Substitutions at the interface of a nanobody with UPF0223 protein SGO_1052

The starting nanobody covered a helical surface near the N-terminus of UPF0223 protein SGO_1052 from Streptococcus gordonii, where a nonpolar patch of leucine and alanine is flanked by glutamates. All structures and effects described here came from comparing computed models, and none was measured.

Target sequence: MNKNYSYPLDLSWSTEELASVLSFLNDVEKAYESKVSAQQLLGSYAVFKEVVPSKAEEKRIGREFESVSGYSLYRAVQAAKNTEKGMISLGK

Starting nanobody: EVQLVESGGGLVQPGRSLTLSCAASGFTDSTTLMGWYRQAPGKQRELVAAILGRTAVYADSVKGRFTISRDNAKNSIYLQMNSLRPEDTALYYCAAFDLTTREKYWGQGTQVTVSS

Predicted complex (target, then binder):
Amino acid sequence: MNKNYSYPLDLSWSTEELASVLSFLNDVEKAYESKVSAQQLLGSYAVFKEVVPSKAEEKRIGREFESVSGYSLYRAVQAAKNTEKGMISLGK
Amino acid sequence: EVQLVESGGGLVQPGRSLTLSCAASGFTDSTTLMGWYRQAPGKQRELVAAILGRTAVYADSVKGRFTISRDNAKNSIYLQMNSLRPEDTALYYCAAFDLTTREKYWGQGTQVTVSS
Repeated sequence: MNKNYSYPLDLSWSTEELASVLSFLNDVEKAYESKVSAQQLLGSYAVFKEVVPSKAEEKRIGREFESVSGYSLYRAVQAAKNTEKGMISLGK
Repeated sequence: EVQLVESGGGLVQPGRSLTLSCAASGFTDSTTLMGWYRQAPGKQRELVAAILGRTAVYADSVKGRFTISRDNAKNSIYLQMNSLRPEDTALYYCAAFDLTTREKYWGQGTQVTVSS
């Protein structure tokens, strides 16, 4: 297959992969700014993990996101796992 | 029905700033990934920045110089381009990706030229 110009280094994701990553980050944002169902957040997290299977890269993305937003991916995912059914709202 | 209209392109000197605008019609912005792509002569079209909700991502080449923002009331996104360089010269496209329908939409592009 002809190798096209490499995207700038931050993201080599297709539009679909980018959408999956950003969809999960948006669910974390909702968890802090309003509320989101635990099932919705765990669903988007599962899809995010298919794009970012490396725990090291997940932690890097989480730290970058928290540095600009104040929102923790880890805390949101843990809250969703502990709730299982229902809405999560973390505030702050 | 869904339309993206870019504006704000032009000729500027290196080191200067420029703001691109993209007005969208035909959908709500809270569930739509929106962004800016650019294509320079002889190169492939590349992602510059994208935003969903308040979360933004940037290409490494523009990180720290460009800022994407969103105005939900005007259903618009903006690209603030600071410290412009000749290599930023390109046709800049507004793009939208509807997460529900998985449809992609493109504007016609606005030319940015950075030259002395």

In the binder, L33 of CDR1, L52, T55 and V57 of CDR2, and F97 and L99 of CDR3 covered the patch formed by target L18, A19, L22 and L25. At its ends, binder R54 and R102 formed salt bridges with target E33 and E16, respectively. Each variant was made from the best binder so far, called the template. Below, residues belong to the binder unless assigned to the target.

G53S+L99F changed a CDR2 glycine that grazed target N26 and a CDR3 leucine that rested on target A19. Predicted affinity decreased. The variant could not be placed reliably on the target, so its contacts offered no explanation.

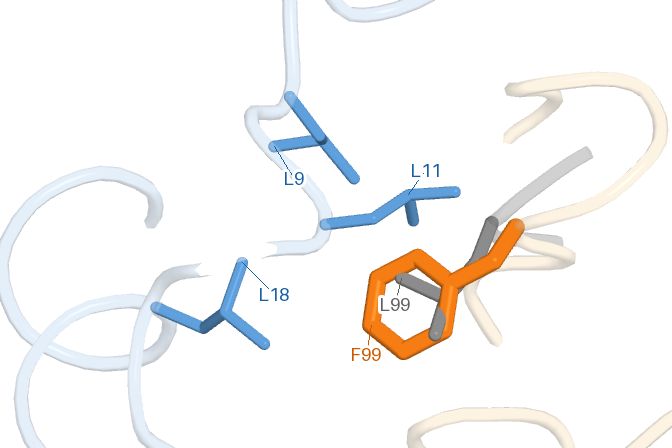
L99F near target L9, L11 and L18, with the template laid onto the new pose, the old side chain gray, the new one orange and target residues blue. Dashes in these pictures mark polar contacts in a single prediction; a bond that most other predictions lack is treated as absent in the text.

S30N+R54D replaced a CDR1 serine with no stable contact and the arginine that lay against target E29 and paired with E33. Predicted affinity fell, and no dependable pose emerged. An aspartate may have been repelled by these glutamates, although its effect was not isolated.

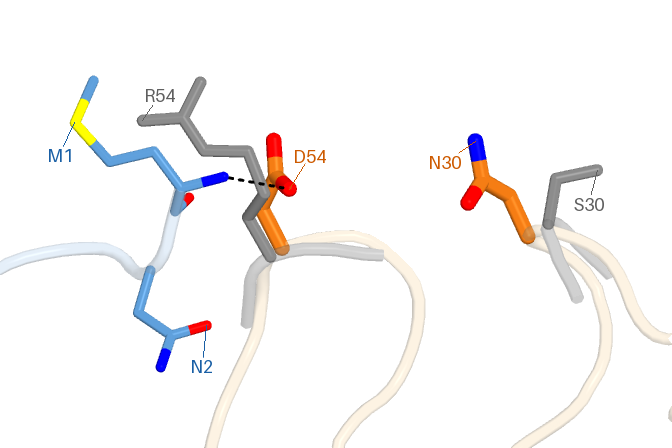
R54D and S30N with target M1 and N2, the template superposed on the new pose.

G53K+R54T+R102K altered the glycine beside target N26 and the arginines paired with target E33 and E16. The result was a decrease in predicted affinity, with an uncertain binding mode. The lysines supplied positive charge, but perhaps lacked the reach and hydrogen-bonding geometry of the arginines.

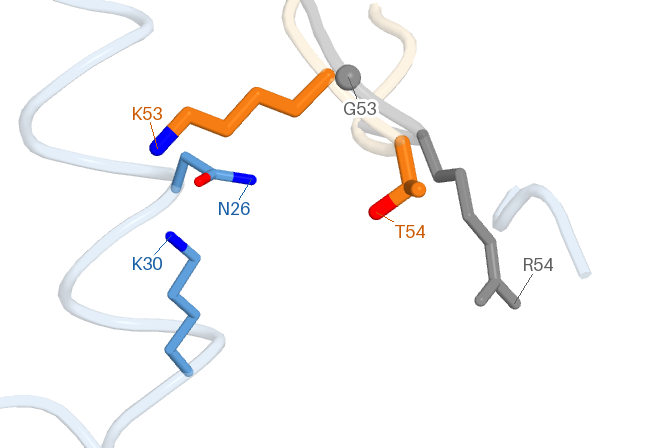
R54T and G53K near target N26 and K30, the template superposed on the new pose.

In CDR3, F97N+R102H removed a ring lying on target T15 and A19 and the arginine bridging to target E16. Predicted affinity declined, and the pose was unresolved. Reduced nonpolar contact and loss of charge were both plausible causes.

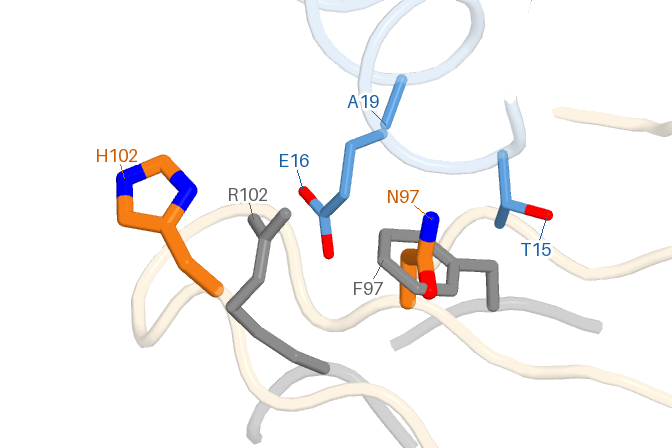
F97N and R102H beside target T15, E16 and A19.

L33I+G53Y exchanged the CDR1 leucine touching target A19 and the glycine next to target N26. This variant had lower predicted affinity than the starting design, which remained the template. Without a trustworthy pose, the cause was unclear.

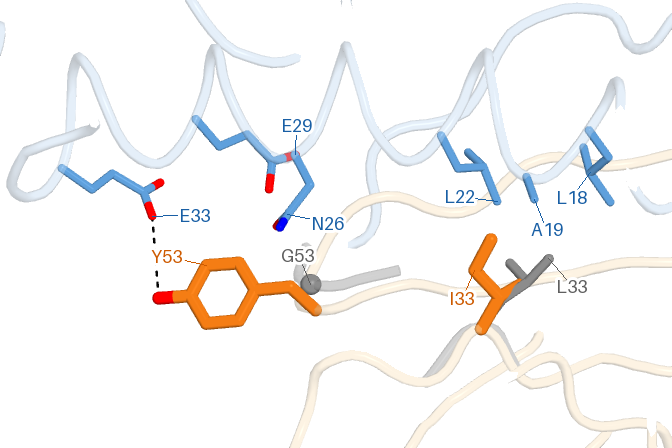
L33I and G53Y along the target helix at A19, L22, N26 and E29.

L33H+V57K+A59Y replaced the leucine on target A19, the CDR2 valine on target L18 and a CDR2 alanine with no lasting contact. Predicted affinity decreased, and the binder's placement was uncertain. Histidine and lysine may have been too polar for the patch they faced.

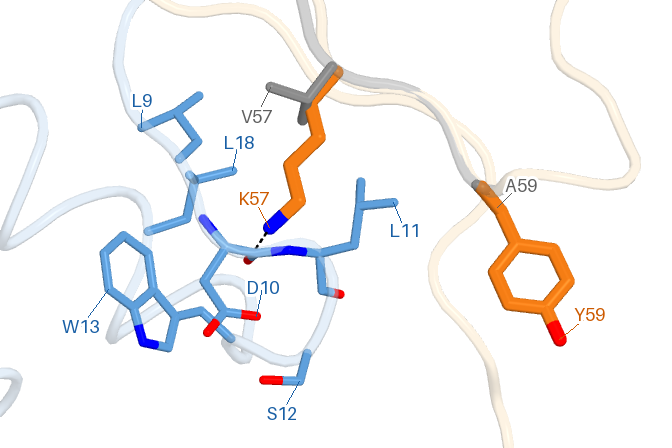
V57K and A59Y near target L9, L11, W13 and L18, the template superposed on the new pose.

T55G+A56T changed adjacent CDR2 residues. T55 had lain against target L22 and L25 and hydrogen-bonded to target E29, whereas A56 had no consistent partner. Predicted affinity increased, and the variant became the template. G55 made only glancing contacts, but T56 met target N4 and formed backbone-to-backbone hydrogen bonds with target Y5 and Y7, plus a further bond to the Y5 backbone. L52 also gained contact with target A19, and F97 with target E16. The small, flexible glycine and the strand-favoring threonine may together have let CDR2 pair with the target's N-terminal loop, outweighing the lost helix contacts.

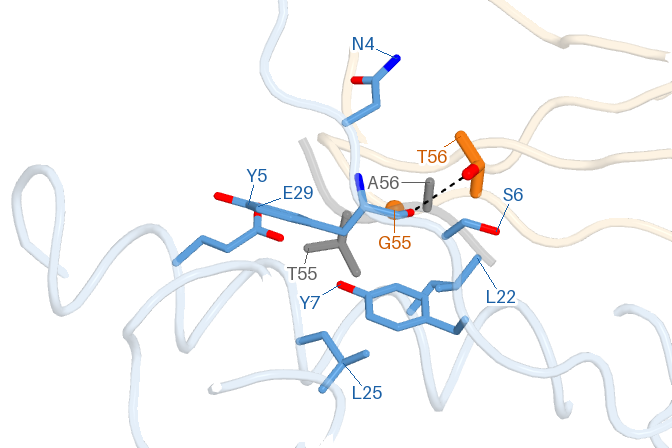
T55G and A56T with target N4, Y5, Y7, L22 and E29.

V57A+Y58E+E103R shortened the valine now resting on target L9 and L18, replaced a CDR2 tyrosine that brushed target S6, and reversed a CDR3 charge that had no stable partner. Predicted affinity decreased sharply, and no reliable pose was found. Lost nonpolar bulk at position 57 may have contributed, as may either charge change.

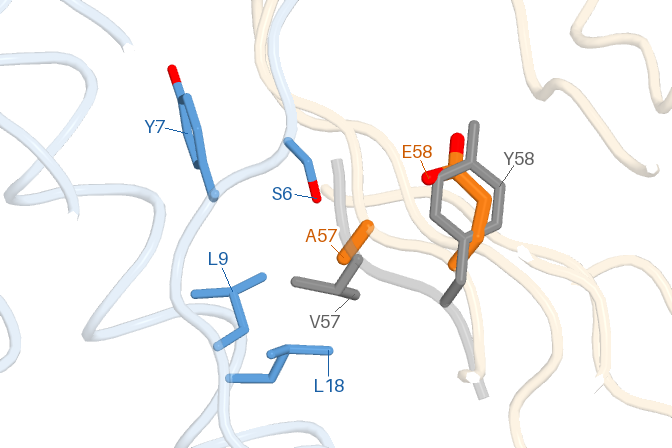
V57A and Y58E beside target S6, Y7, L9 and L18.

G55A+L99Q added a methyl group to the glycine skimming target Y5, Y7, L22 and E29, and replaced the leucine on target A19 and S20. A decrease in predicted affinity followed. A55 contacted target Y5, while Q99 stayed against target A19 and hydrogen-bonded to its backbone and to target S23. Contacts also appeared with target M1 and L18, but R54 lost its packing and backbone bond with target Y5, and L52 left target A19. The new bonds apparently did not compensate, perhaps because pairing with the target loop was disturbed.

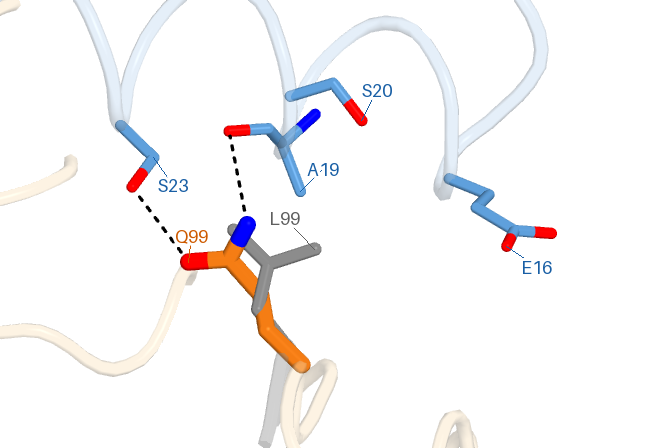
L99Q with target E16, A19, S20 and S23.

T56A+V57A trimmed the threonine paired with target Y5 and Y7 and the valine on target L9 and L18. Predicted affinity dropped steeply, leaving no credible pose. Alanine can make the same backbone bonds, so the beta-branched side chains probably mattered for packing or for keeping this segment extended.

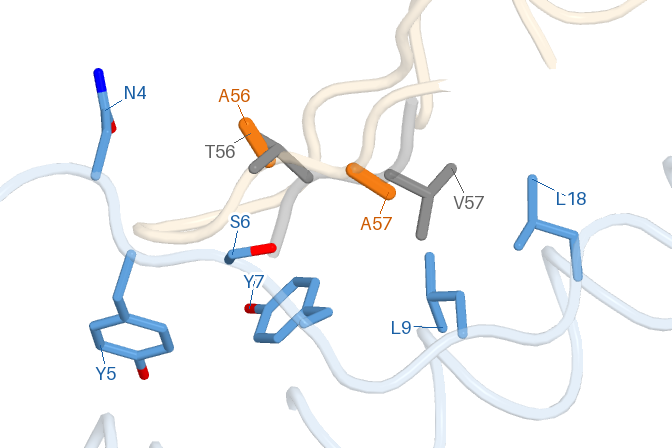
T56A and V57A near target N4, Y5, Y7, L9 and L18.

S30D+G53R placed charges at the unengaged CDR1 serine and at the glycine lightly touching target N4 and N26. Predicted affinity rose, and both substitutions were carried forward. R53 formed a salt bridge with target E33, and the D30 backbone hydrogen-bonded to target N26. L52 gained target Y7, V57 gained target L11, and R54 bonded to the backbone of target K3. Meanwhile, L33 and L52 lost target A19, and framework Y37 lost a hydrogen bond to target T15. Arginine plausibly suited the acidic end of the helix, but the earlier lysine at position 53 had come with the loss of R54 and R102, preventing a direct comparison.

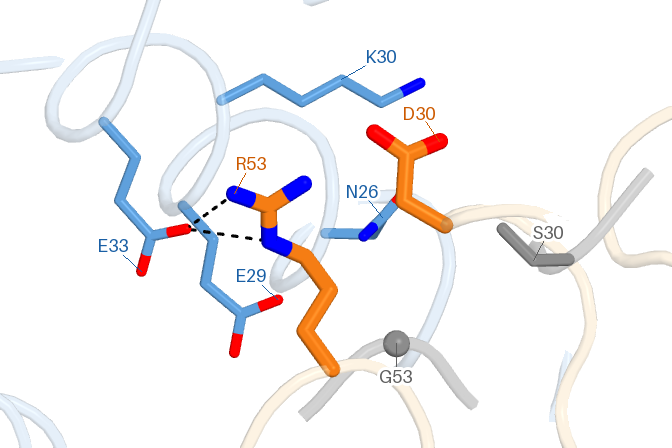
G53R and S30D with target N26, E29, K30 and E33.

T31Q+L52Y enlarged a CDR1 threonine at the edge of target N26 and K30 and the CDR2 leucine seated against target Y7 and N26. The decrease in predicted affinity was large, and the complex was poorly defined. Tyrosine may have been too bulky for the space between the target's loop and helix.

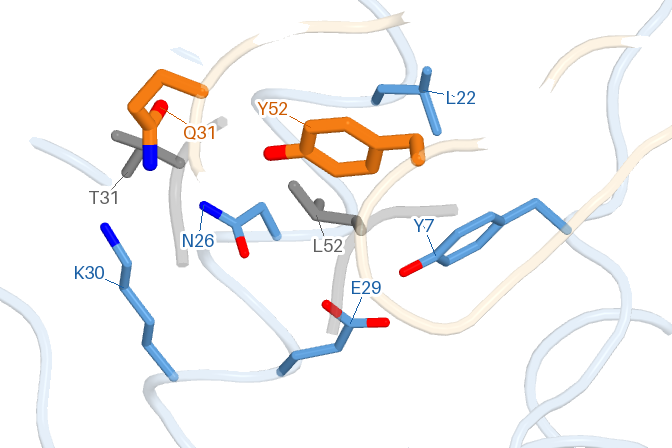
L52Y and T31Q near target Y7, L22, N26 and K30.

I51R+R102E changed a CDR2 isoleucine in marginal contact with target N4 and the arginine that paired with target E16 and lay on A19. Predicted affinity went down. R51 remained marginal, and E102 held no stable contact. New packing arose on target T15, L18 and K30, but F97 left target A19, and hydrogen bonds from D30 to target N26 and from T56 to target Y5 were lost. Replacing a salt bridge with like charges was a likely cause.

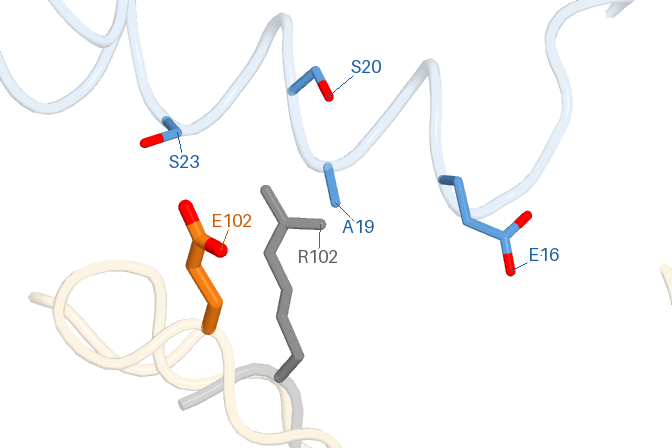
R102E with target E16, A19, S20 and S23.

L52W+L99T replaced the leucine against target Y7 and N26 and the leucine now on target A19 and L22. Predicted affinity fell markedly, with no convincing pose. Like the tyrosine variant, this suggested crowding at position 52, though the smaller, more polar T99 may have shared responsibility.

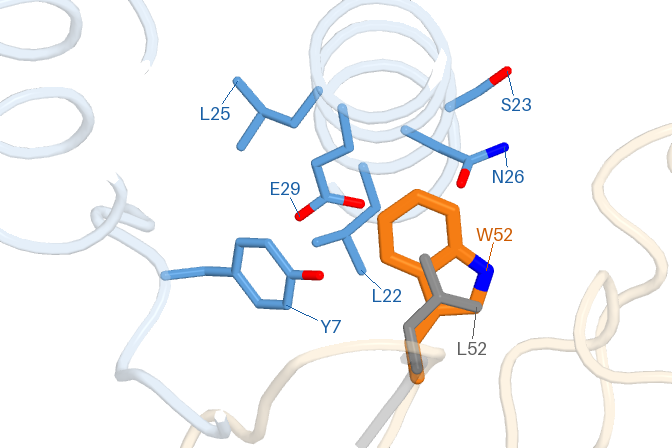
L52W among target Y7, L22, L25, N26 and E29.

V57I+L99I+T100A altered the valine on target L9 and L11, the leucine on target A19 and L22, and a CDR3 threonine without persistent contacts. Predicted affinity increased, and the substitutions were retained. I57 kept target L9 but not L11. I99 lay against target L22 and N26, its backbone hydrogen-bonded to target S23. A100 remained unengaged, while T56 gained a hydrogen bond to target S6. The isoleucines may have refined the fit while preserving nonpolar character, but no single substitution could be credited.

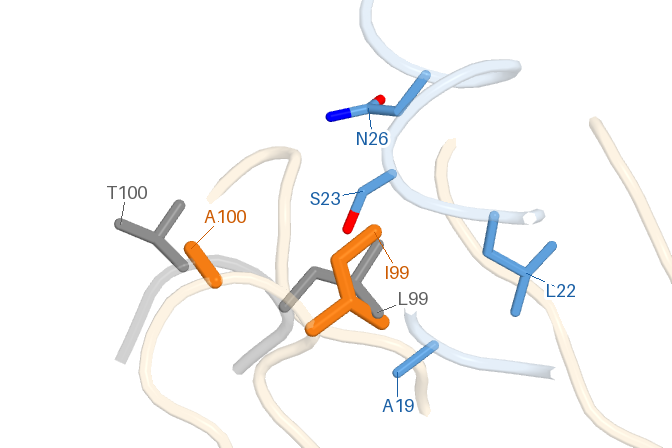
L99I and T100A near target A19, L22, S23 and N26.

The best design overall was S30D+G53R+T55G+A56T+V57I+L99I+T100A. Its interface was modelled with confidence, and its predicted affinity was far above that of the starting nanobody.

Final nanobody: EVQLVESGGGLVQPGRSLTLSCAASGFTDDTTLMGWYRQAPGKQRELVAAILRRGTIYADSVKGRFTISRDNAKNSIYLQMNSLRPEDTALYYCAAFDIATREKYWGQGTQVTVSS

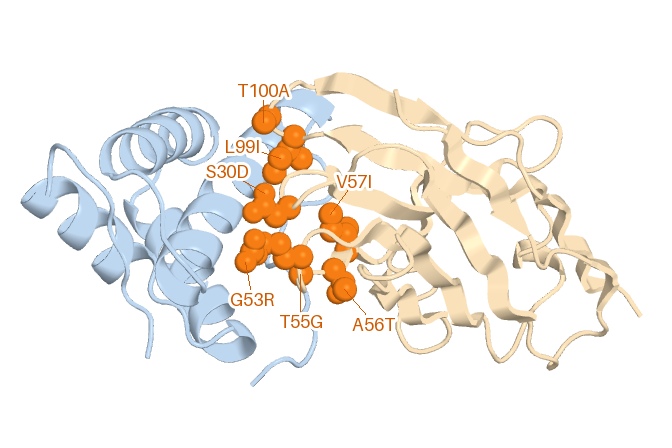
The final complex, with the target pale blue, the binder pale orange and side chains that differ from the start as orange spheres.

Taken together, the predictions favored a binder that engaged both the target's helix and its N-terminal loop, although each positional preference was inferred from combined substitutions. At the loop, they favored backbone pairing of R54 with target Y5 and of T56 with target Y5 and Y7, with glycine at position 55 and a branched nonpolar residue at 57 against target L9. Along the helix, they favored leucine at 52 between target Y7 and N26, phenylalanine at 97 on target T15 and A19, and an aliphatic residue such as isoleucine at 99 on target L22. Complementary charges bordered this core in the final model, with R53 and R54 at target E33, D30 at target K30, and R102 at target E16. The predictions disfavored variants with large aromatics at 52, alanine at 55 to 57, polar replacements at 57, 97 or 99, or loss of the arginines at 54 and 102.